Designing a minibinder against a Streptomyces STAS domain-containing protein

The target is a STAS domain-containing protein from Streptomyces: MTYLPTPCRVRDLPGCTMFTLPPEIDLSNATAVFDAVATAVHARGDRLAMLVLDLTGTRFMDSQGARLVDDVRRLLGPRVPLRVAASPSGVPRRVLELTGVRRDVPVYDDASQARSA

The starting minibinder has this sequence: GIFVAFEVPESLRDLAERYLRRVAEERRYRYRIEDNIVIVSAEGADPAEARADMRRFRRFLAAQEARERR

Predicted starting complex, target first:
């Protein structure tokens, strides 16, 4: 028996909080993912140094997924850096390039690079 | 407008392109396939209709993938 999955996994690491996003991001789950991120951002307050969105496991993404990334950027504002991990050959990398969000958010090849850059 | 991007198994790339070409011509979507990624742009289309078309497409591919594994 399978319970409803958590929309994303959150980990606090030295210097950042990392969210691993689900394999598919679309209208059915984008709001739930954003709400989880917003809750975690609010709960950490001034202790949040940087947020990393790990999209390296995401294999399906639509316009709502790109909007989600931009919404997180706006939520954080200028004081909390947002970084994205997205495989060079992966779906999210293509989506962020096509939508222009990549111009506004640094994108790295994997989660390790996003954390240490 | 709306777009959708998703990965397609390499073994089904030709089948996916044939299916997508027919849907895109009927609905006037634009599309391309880069490596194993399908990208469909439906700028003038109803977003709900476009999402339904792509869901149907992905279900078709999933069924074909399951048959190949047998």
């Amino acid at each position: 028996m399978t319970y409803l999955p958590t929309p994303c996994r959150v980990r606090d690491l030295p210097g950042c909080t990392m969210f691993t996003l689900p394999p598919e991001i679309d209208l059915s789950n984008a709001t739930a993912v954003f709400d989880a991120v917003a809750t975690a951002v609010h709960a950490r307050g001034d202790r949040l140094a940087m947020l990393v969105l790990d999209l390296t496991g995401t294999r399906f993404m639509d316009s709502q997924g790109a909007r989600l990334v931009d919404d997180v950027r706006r939520l954080l504002g200028p004081r909390v850096p947002l970084r994205v991990a997205a495989s060079p050959s992966g779906v999210p990398r293509r989506v962020l390039e096509l939508t222009g969000v990549r111009r506004d958010v640094p994108v790295y090849d994997d989660a390790s690079q996003a954390r240490s850059a | 407008g709306i777009f959708v991007a998703f990965e397609v198994p390499e073994s089904l790339r030709d089948l996916a392109e044939r299916y997508l070409r027919r849907v895109a011509e009927e609905r006037r979507y634009r599309y391309r396939i880069e490596d194993n990624i399908v990208i469909v742009s439906a700028e003038g289309a109803d977003p709900a209709e476009a999402r339904a078309d792509m869901r149907r497409f992905r279900r078709f591919l999933a069924a074909q993938e399951a048959r190949e594994r047998r």

Every structure and outcome here is a computed prediction, with no experimental confirmation.

The starting design is our first reference. Its Phe3 forms backbone hydrogen bonds with target Ser63 and touches Val95 and Thr99, its Ile37 rests on target Gly90 and Val91, and its Ile39 lies against target Arg94 and Leu98. Is combining Phe3Ala, Ile37Val and Ile39Arg a gain, a loss or neutral for predicted binding? A large loss, and the binder can no longer be placed reliably. Shrinking hydrophobic side chains while putting a positive charge near target Arg94 could explain it, though the effects cannot be separated.

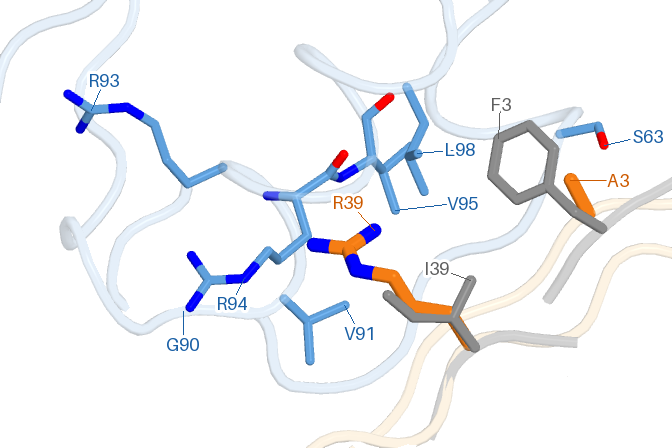
Phe3Ala and Ile39Arg are laid onto the earlier design's pose near target Ser63, Arg94, Val95 and Leu98, with old side chains gray, new ones orange and target residues blue. Only one of the repeated predictions is pictured each time, with dashes for its possible hydrogen bonds; a bond that most other predictions lack is treated as absent in the text.

Binder Glu34, on the second strand, forms a salt bridge with target Arg94. Is Glu34Asp likely to make the binder stickier? No, predicted binding is about the same. Aspartate keeps the bridge, which suggests that either acid can serve, although binder Asp35 loses its own bridge to that arginine.

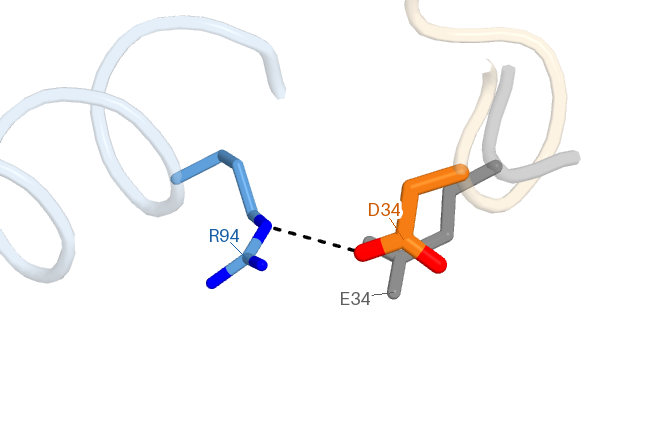
Glu34Asp is shown with target Arg94.

Binder Ile37, on the third strand, covers target Gly90 and Val91. Does Ile37His retain, exceed or fall short of the reference's predicted binding? It falls far short, and no dependable bound arrangement emerges. This small nonpolar patch probably suits a branched hydrocarbon better than a polar ring.

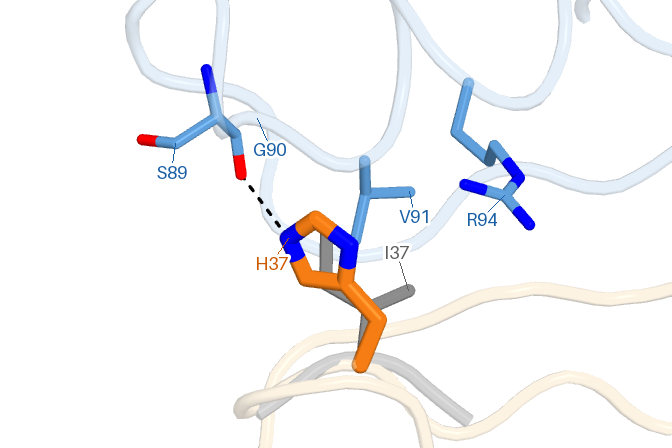
Ile37His is shown with target Ser89, Gly90, Val91 and Arg94.

Binder Phe6, on the first strand, leans against target Phe60, while binder Ile37 meets target Gly90 and Val91. Does Phe6Leu with Ile37Ala help, hurt or do neither? It hurts predicted binding badly, leaving the binder's position uncertain. Both substitutions remove hydrophobic surface, so either or both could be responsible.

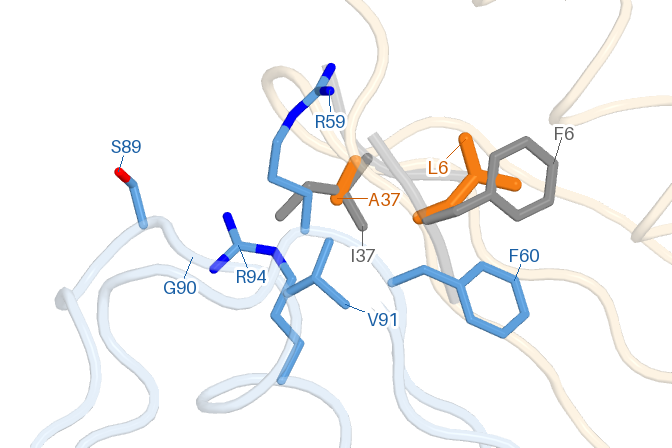
Phe6Leu and Ile37Ala are shown with target Phe60, Gly90 and Val91.

Binder Ile2, just before the first strand, only grazes target Ser63. Where does Ile2Tyr belong: stronger binder, weaker binder or no change? It is predicted to be a much stronger binder, and it becomes the reference. The tyrosine lies against target Leu27 and Asp62 and hydrogen bonds to the aspartate. Binder Val4 also reaches target Asp62, and binder Arg51 gains a salt bridge with target Asp26. A ring tipped with a hydroxyl seems well matched to a site that is partly greasy and partly acidic.

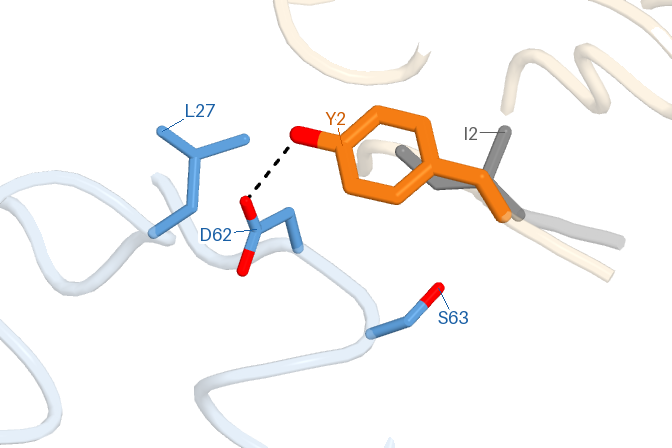
Ile2Tyr is shown with target Leu27, Asp62 and Ser63.

Binder Ala5 pairs its backbone with target Met61, and binder Ile39 contacts target Arg94 and Leu98. Could Ala5Asn with Ile39Tyr boost affinity? No, predicted binding drops sharply, and the complex is too uncertain for its contacts to be read. Both side chains grow, and they may crowd the target enough to disturb the backbone pairing.

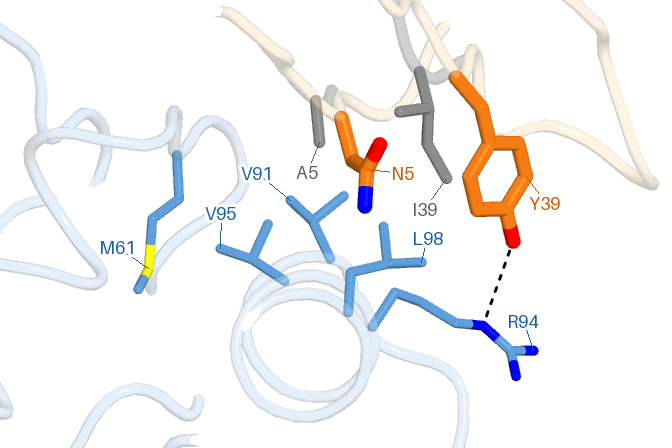
Ala5Asn and Ile39Tyr are shown with target Met61, Arg94, Val95 and Leu98.

Return to binder Phe6 and its contact with target Phe60. Should Phe6Arg be labelled a gain, a loss or neutral? A large predicted loss, with no trustworthy placement of the binder. Arginine probably makes a poorer partner for that ring than a hydrophobic residue does, and nearby target Arg59 may repel it.

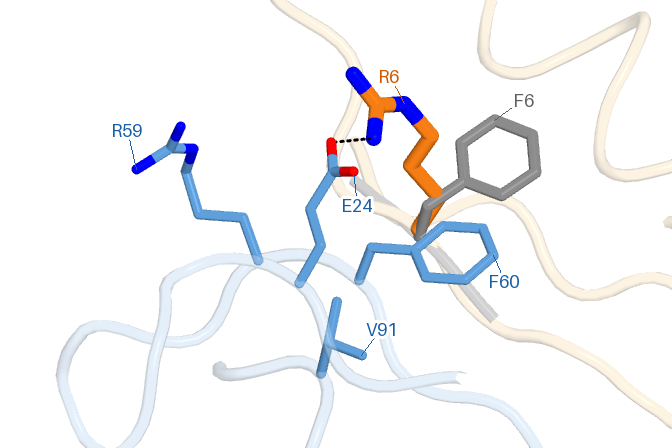
Phe6Arg is shown with target Glu24, Arg59, Phe60 and Val91.

On the binder's second helix, Arg51 forms a salt bridge with target Asp26, touches Leu27 and hydrogen bonds to Ser28. Binder Arg28 sits in a loop without lasting target contact. Are Arg28Gly and Arg51Leu likely to make the binder stickier? Yes, predicted binding improves, and both join Tyr2 in the reference. Leu51 gives up the polar bonds but fits against target Asp26, Leu27 and now Phe60. Covering this largely hydrophobic patch may be worth more than the salt bridge, although the loop substitution could also contribute.

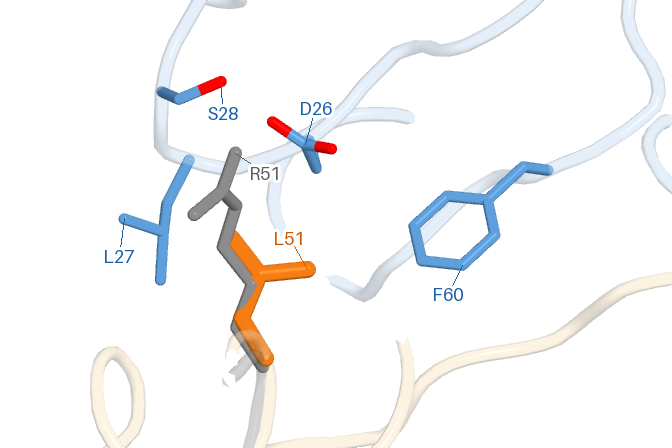
Arg51Leu is shown with target Asp26, Leu27, Ser28 and Phe60.

One helical turn along, binder Arg55 pairs with target Glu24 and Asp26 and hydrogen bonds to Ser28. Binder Val8, in a loop, has no consistent partner on the target. Does Val8Gly with Arg55Lys retain, exceed or fall short of the reference's predicted binding? It roughly retains it, so the reference stays. Lysine keeps the salt bridges and touches target Phe60, suggesting that either positive side chain suits these acids.

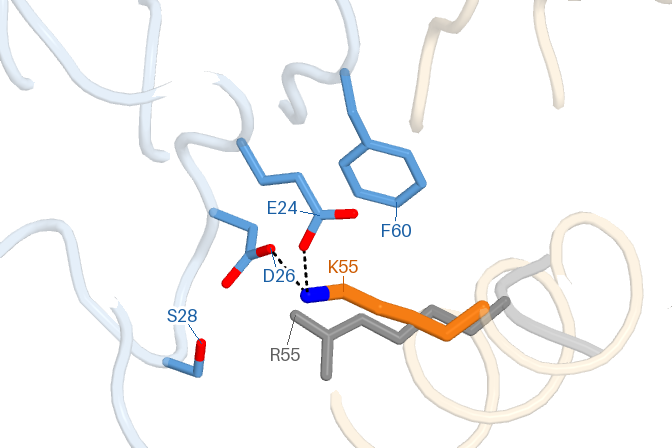
Arg55Lys is shown with target Glu24, Asp26, Ser28 and Phe60.

Farther down that helix, binder Gln64 makes no sustained contact with the target. Would you rate Gln64Glu as helpful, harmful or neutral? Neutral for predicted binding. The glutamate also stays clear of the target, which probably explains the result, although binder Glu7 loses a salt bridge with target Arg59.

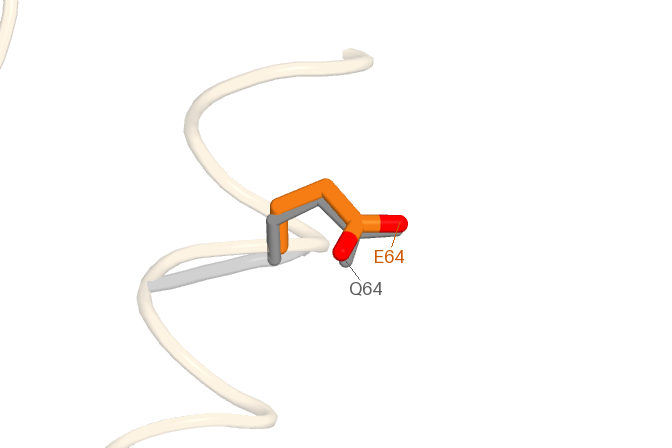
Gln64Glu is shown with no target residue close enough to draw.

Binder Phe6 and Arg58 both touch target Phe60. Arg58 also forms a salt bridge with target Glu24, as binder Asp35 does with target Arg94. Do Phe6Ile, Asp35Asn and Arg58Met give a stronger binder, a weaker one or no change? A weaker one, by prediction. Ile6 and Met58 still reach target Phe60, but the salt bridges from positions 35 and 58 are gone. Lost charge pairing is a plausible cause, though the smaller side chain at position 6 may matter too.

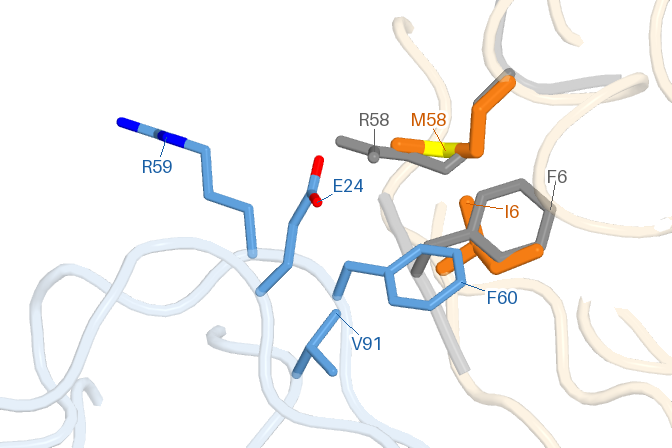
Phe6Ile and Arg58Met are shown with target Glu24, Arg59 and Phe60.

In the reference, Phe3 touches target Asp62, Ser63, Val95 and Thr99. Binder Arg55 bonds with target Glu24, Asp26 and Ser28, and binder Arg58 meets target Glu24 and Phe60. Could Phe3Tyr, Arg55Tyr and Arg58Trp raise affinity? No, predicted binding stays level. Tyr3 keeps the backbone bonds to target Ser63 while its ring shifts to Leu98. Tyr55 and Trp58 both lie against target Glu24 and Phe60, and the tryptophan also reaches Arg59, so new packing may offset the lost salt bridges.

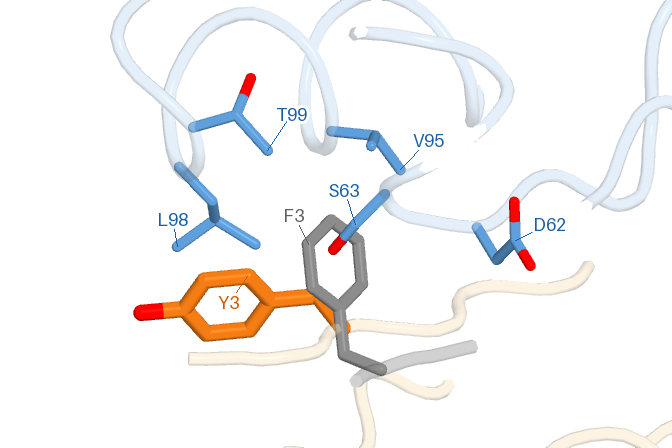
Phe3Tyr is shown with target Asp62, Ser63, Val95, Leu98 and Thr99.

Binder Ala5 and Glu7 pair their backbones with target Met61 and Arg59, respectively, and Glu7 also bridges to that arginine's charge and touches target Val91. Binder Arg58 engages target Glu24 and Phe60. Are Ala5Gln, Glu7Leu and Arg58Lys together a gain, a loss or neutral? A large loss in predicted binding. Lys58 preserves the old contacts, but Leu7 touches target Arg59 and Val91 without bonding, and Gln5 presses against target Val95. Bulk at position 5 may strain the strand pairing, though this design does not isolate it.

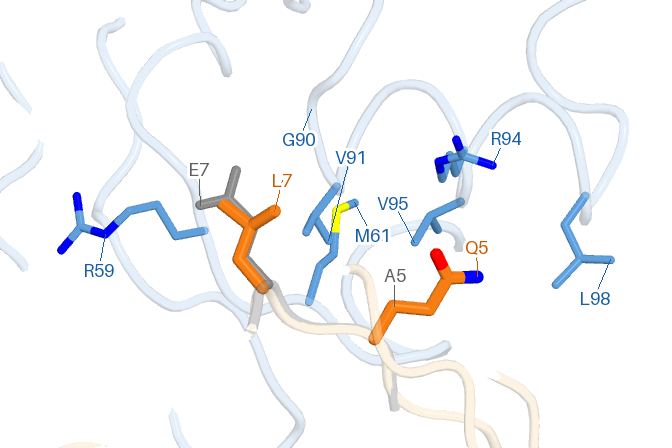
Ala5Gln and Glu7Leu are shown with target Arg59, Met61, Val91 and Val95.

Binder Leu51 nestles against target Asp26, Leu27 and Phe60. Is Leu51Tyr likely to make the binder stickier? No, it is predicted to be far less sticky. Tyrosine keeps those contacts and adds a hydrogen bond to target Asp26, but binder Arg55 loses its salt bridge to the same residue. Perhaps the larger ring crowds the site and displaces the arginine.

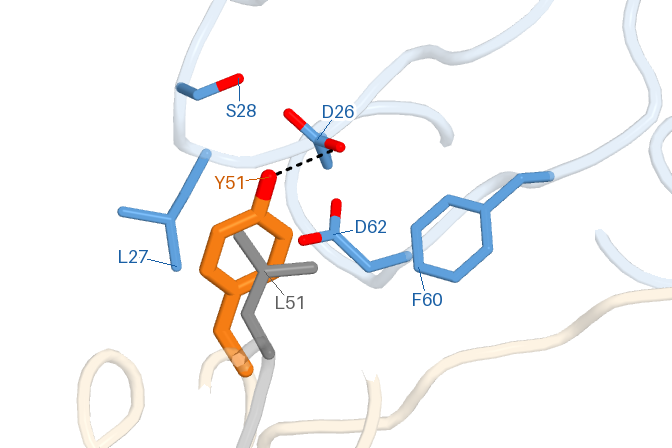
Leu51Tyr is shown with target Asp26, Leu27, Ser28 and Phe60.

Consider binder Glu7 alone, with its backbone bond and salt bridge to target Arg59 and its contact with Val91. Does Glu7Lys match, exceed or fall short of the reference? It about matches it in predicted binding. The old contacts disappear, and lysine instead hydrogen bonds to the backbone of target Ser89. That bond may compensate, or this end of the strand may contribute little.

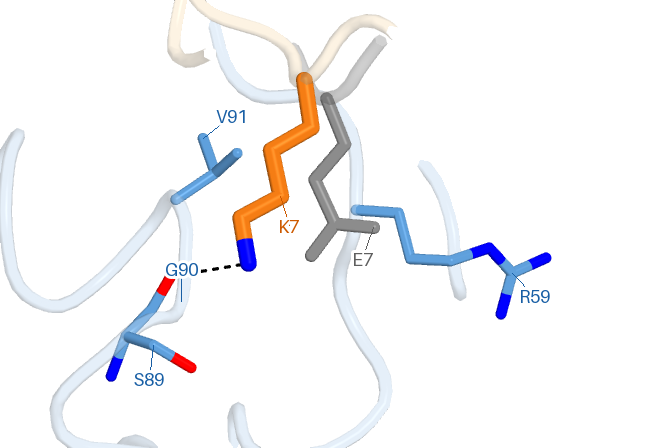
Glu7Lys is shown with target Arg59, Ser89, Gly90 and Val91.

Binder Tyr2 touches target Leu27 and Ser63 and hydrogen bonds to Asp62. Binder Ile37 rests on target Val91, and binder Arg55 bonds with target Glu24, Asp26 and Ser28. Do Tyr2Met, Ile37Val and Arg55Phe help, hurt or do neither? They hurt predicted binding greatly. Val37 still meets target Val91, but Met2 merely brushes target Ser63, and Phe55 trades the polar bonds for contact with target Phe60. Given the earlier effect of Ile2Tyr, losing the tyrosine is probably part of the cause.

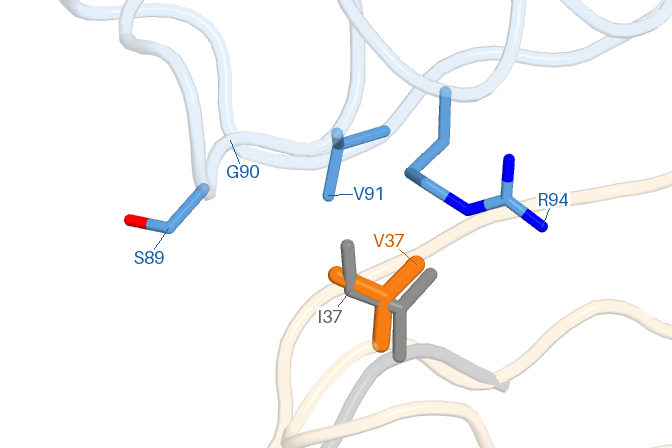
Ile37Val is shown with target Ser89, Gly90, Val91 and Arg94.

Binder Ala5 pairs with target Met61, binder Ile39 lies on target Arg94 and Leu98, and binder Arg58 meets target Glu24 and Phe60. Which bin takes Ala5Gly, Ile39Ala and Arg58Leu together: stronger, weaker or no change? No appreciable change is predicted. Gly5 keeps the backbone bond, Ala39 only skims its former partners, and Leu58 holds target Phe60 without the salt bridge. Positions 5 and 39 appear to accept shrinking more readily than growth, though all the evidence comes from combined substitutions.

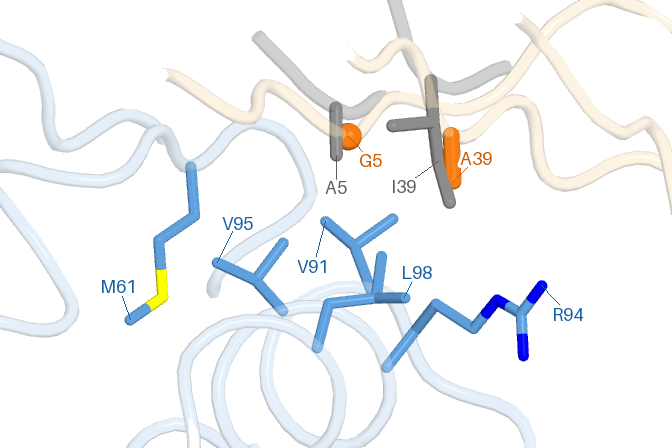
Ala5Gly and Ile39Ala are shown with target Met61, Arg94, Val95 and Leu98.

Binder Phe3 bonds through its backbone to target Ser63 and touches Asp62, Val95 and Thr99. Binder Glu10, in a loop, and Val23, in the first helix, lack regular target contacts. Could Phe3Ile, Glu10Leu and Val23Leu boost affinity? Yes, predicted binding improves, and this design becomes the reference. Ile3 keeps the backbone bonds and settles against target Leu98, while neither leucine engages the target. Isoleucine may fit better, or the leucines may steady the binder's fold; the contacts do not settle which.

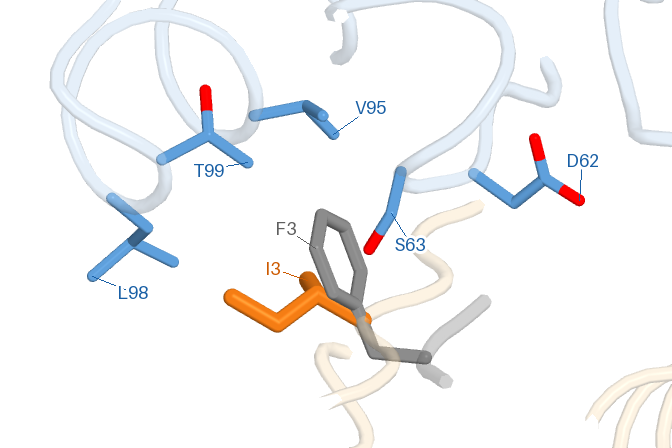
Phe3Ile is shown with target Asp62, Ser63, Val95, Leu98 and Thr99.

The best design overall carries Ile2Tyr, Phe3Ile, Glu10Leu, Val23Leu, Arg28Gly and Arg51Leu, and is predicted to bind far better than the start: GYIVAFEVPLSLRDLAERYLRRLAEERGYRYRIEDNIVIVSAEGADPAEALADMRRFRRFLAAQEARERR

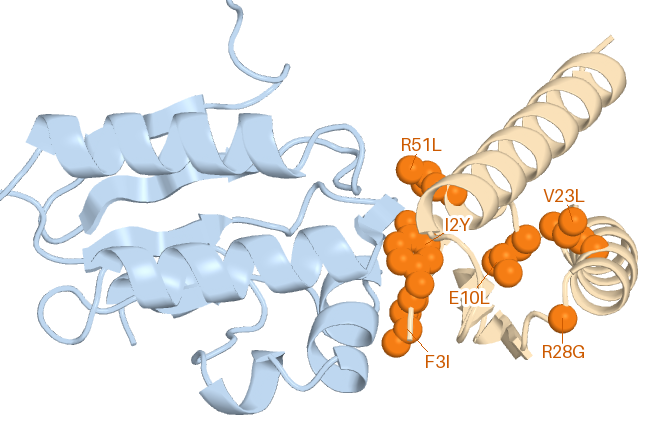
The whole final complex is shown with the target pale blue, the binder pale orange and side chains that differ from the start as orange spheres.

What, then, does this target want? The predictions favor a binder strand whose positions 3, 5 and 7 pair with the backbone of target Ser63, Met61 and Arg59, although the bond at 7 appears dispensable. The clearest gain is tyrosine at binder position 2, reaching target Leu27 and Asp62. Around target Phe60, they favor hydrophobic side chains, supplied by binder Val4, Phe6 and Leu51. Along the target helix from Val91 to Leu98, the best design places isoleucines at 3, 37 and 39, and every design that replaced Ile37 scored as a large predicted loss.

Complementary charges complete the interface, with binder Glu34 facing target Arg94, and binder Arg55 and Arg58 facing target Asp26 and Glu24, though some designs replace these arginines without predicted cost. The predictions argue against arginine at binder position 6, histidine at 37 and tyrosine at 51 and, less certainly, against larger side chains at 5 and 39.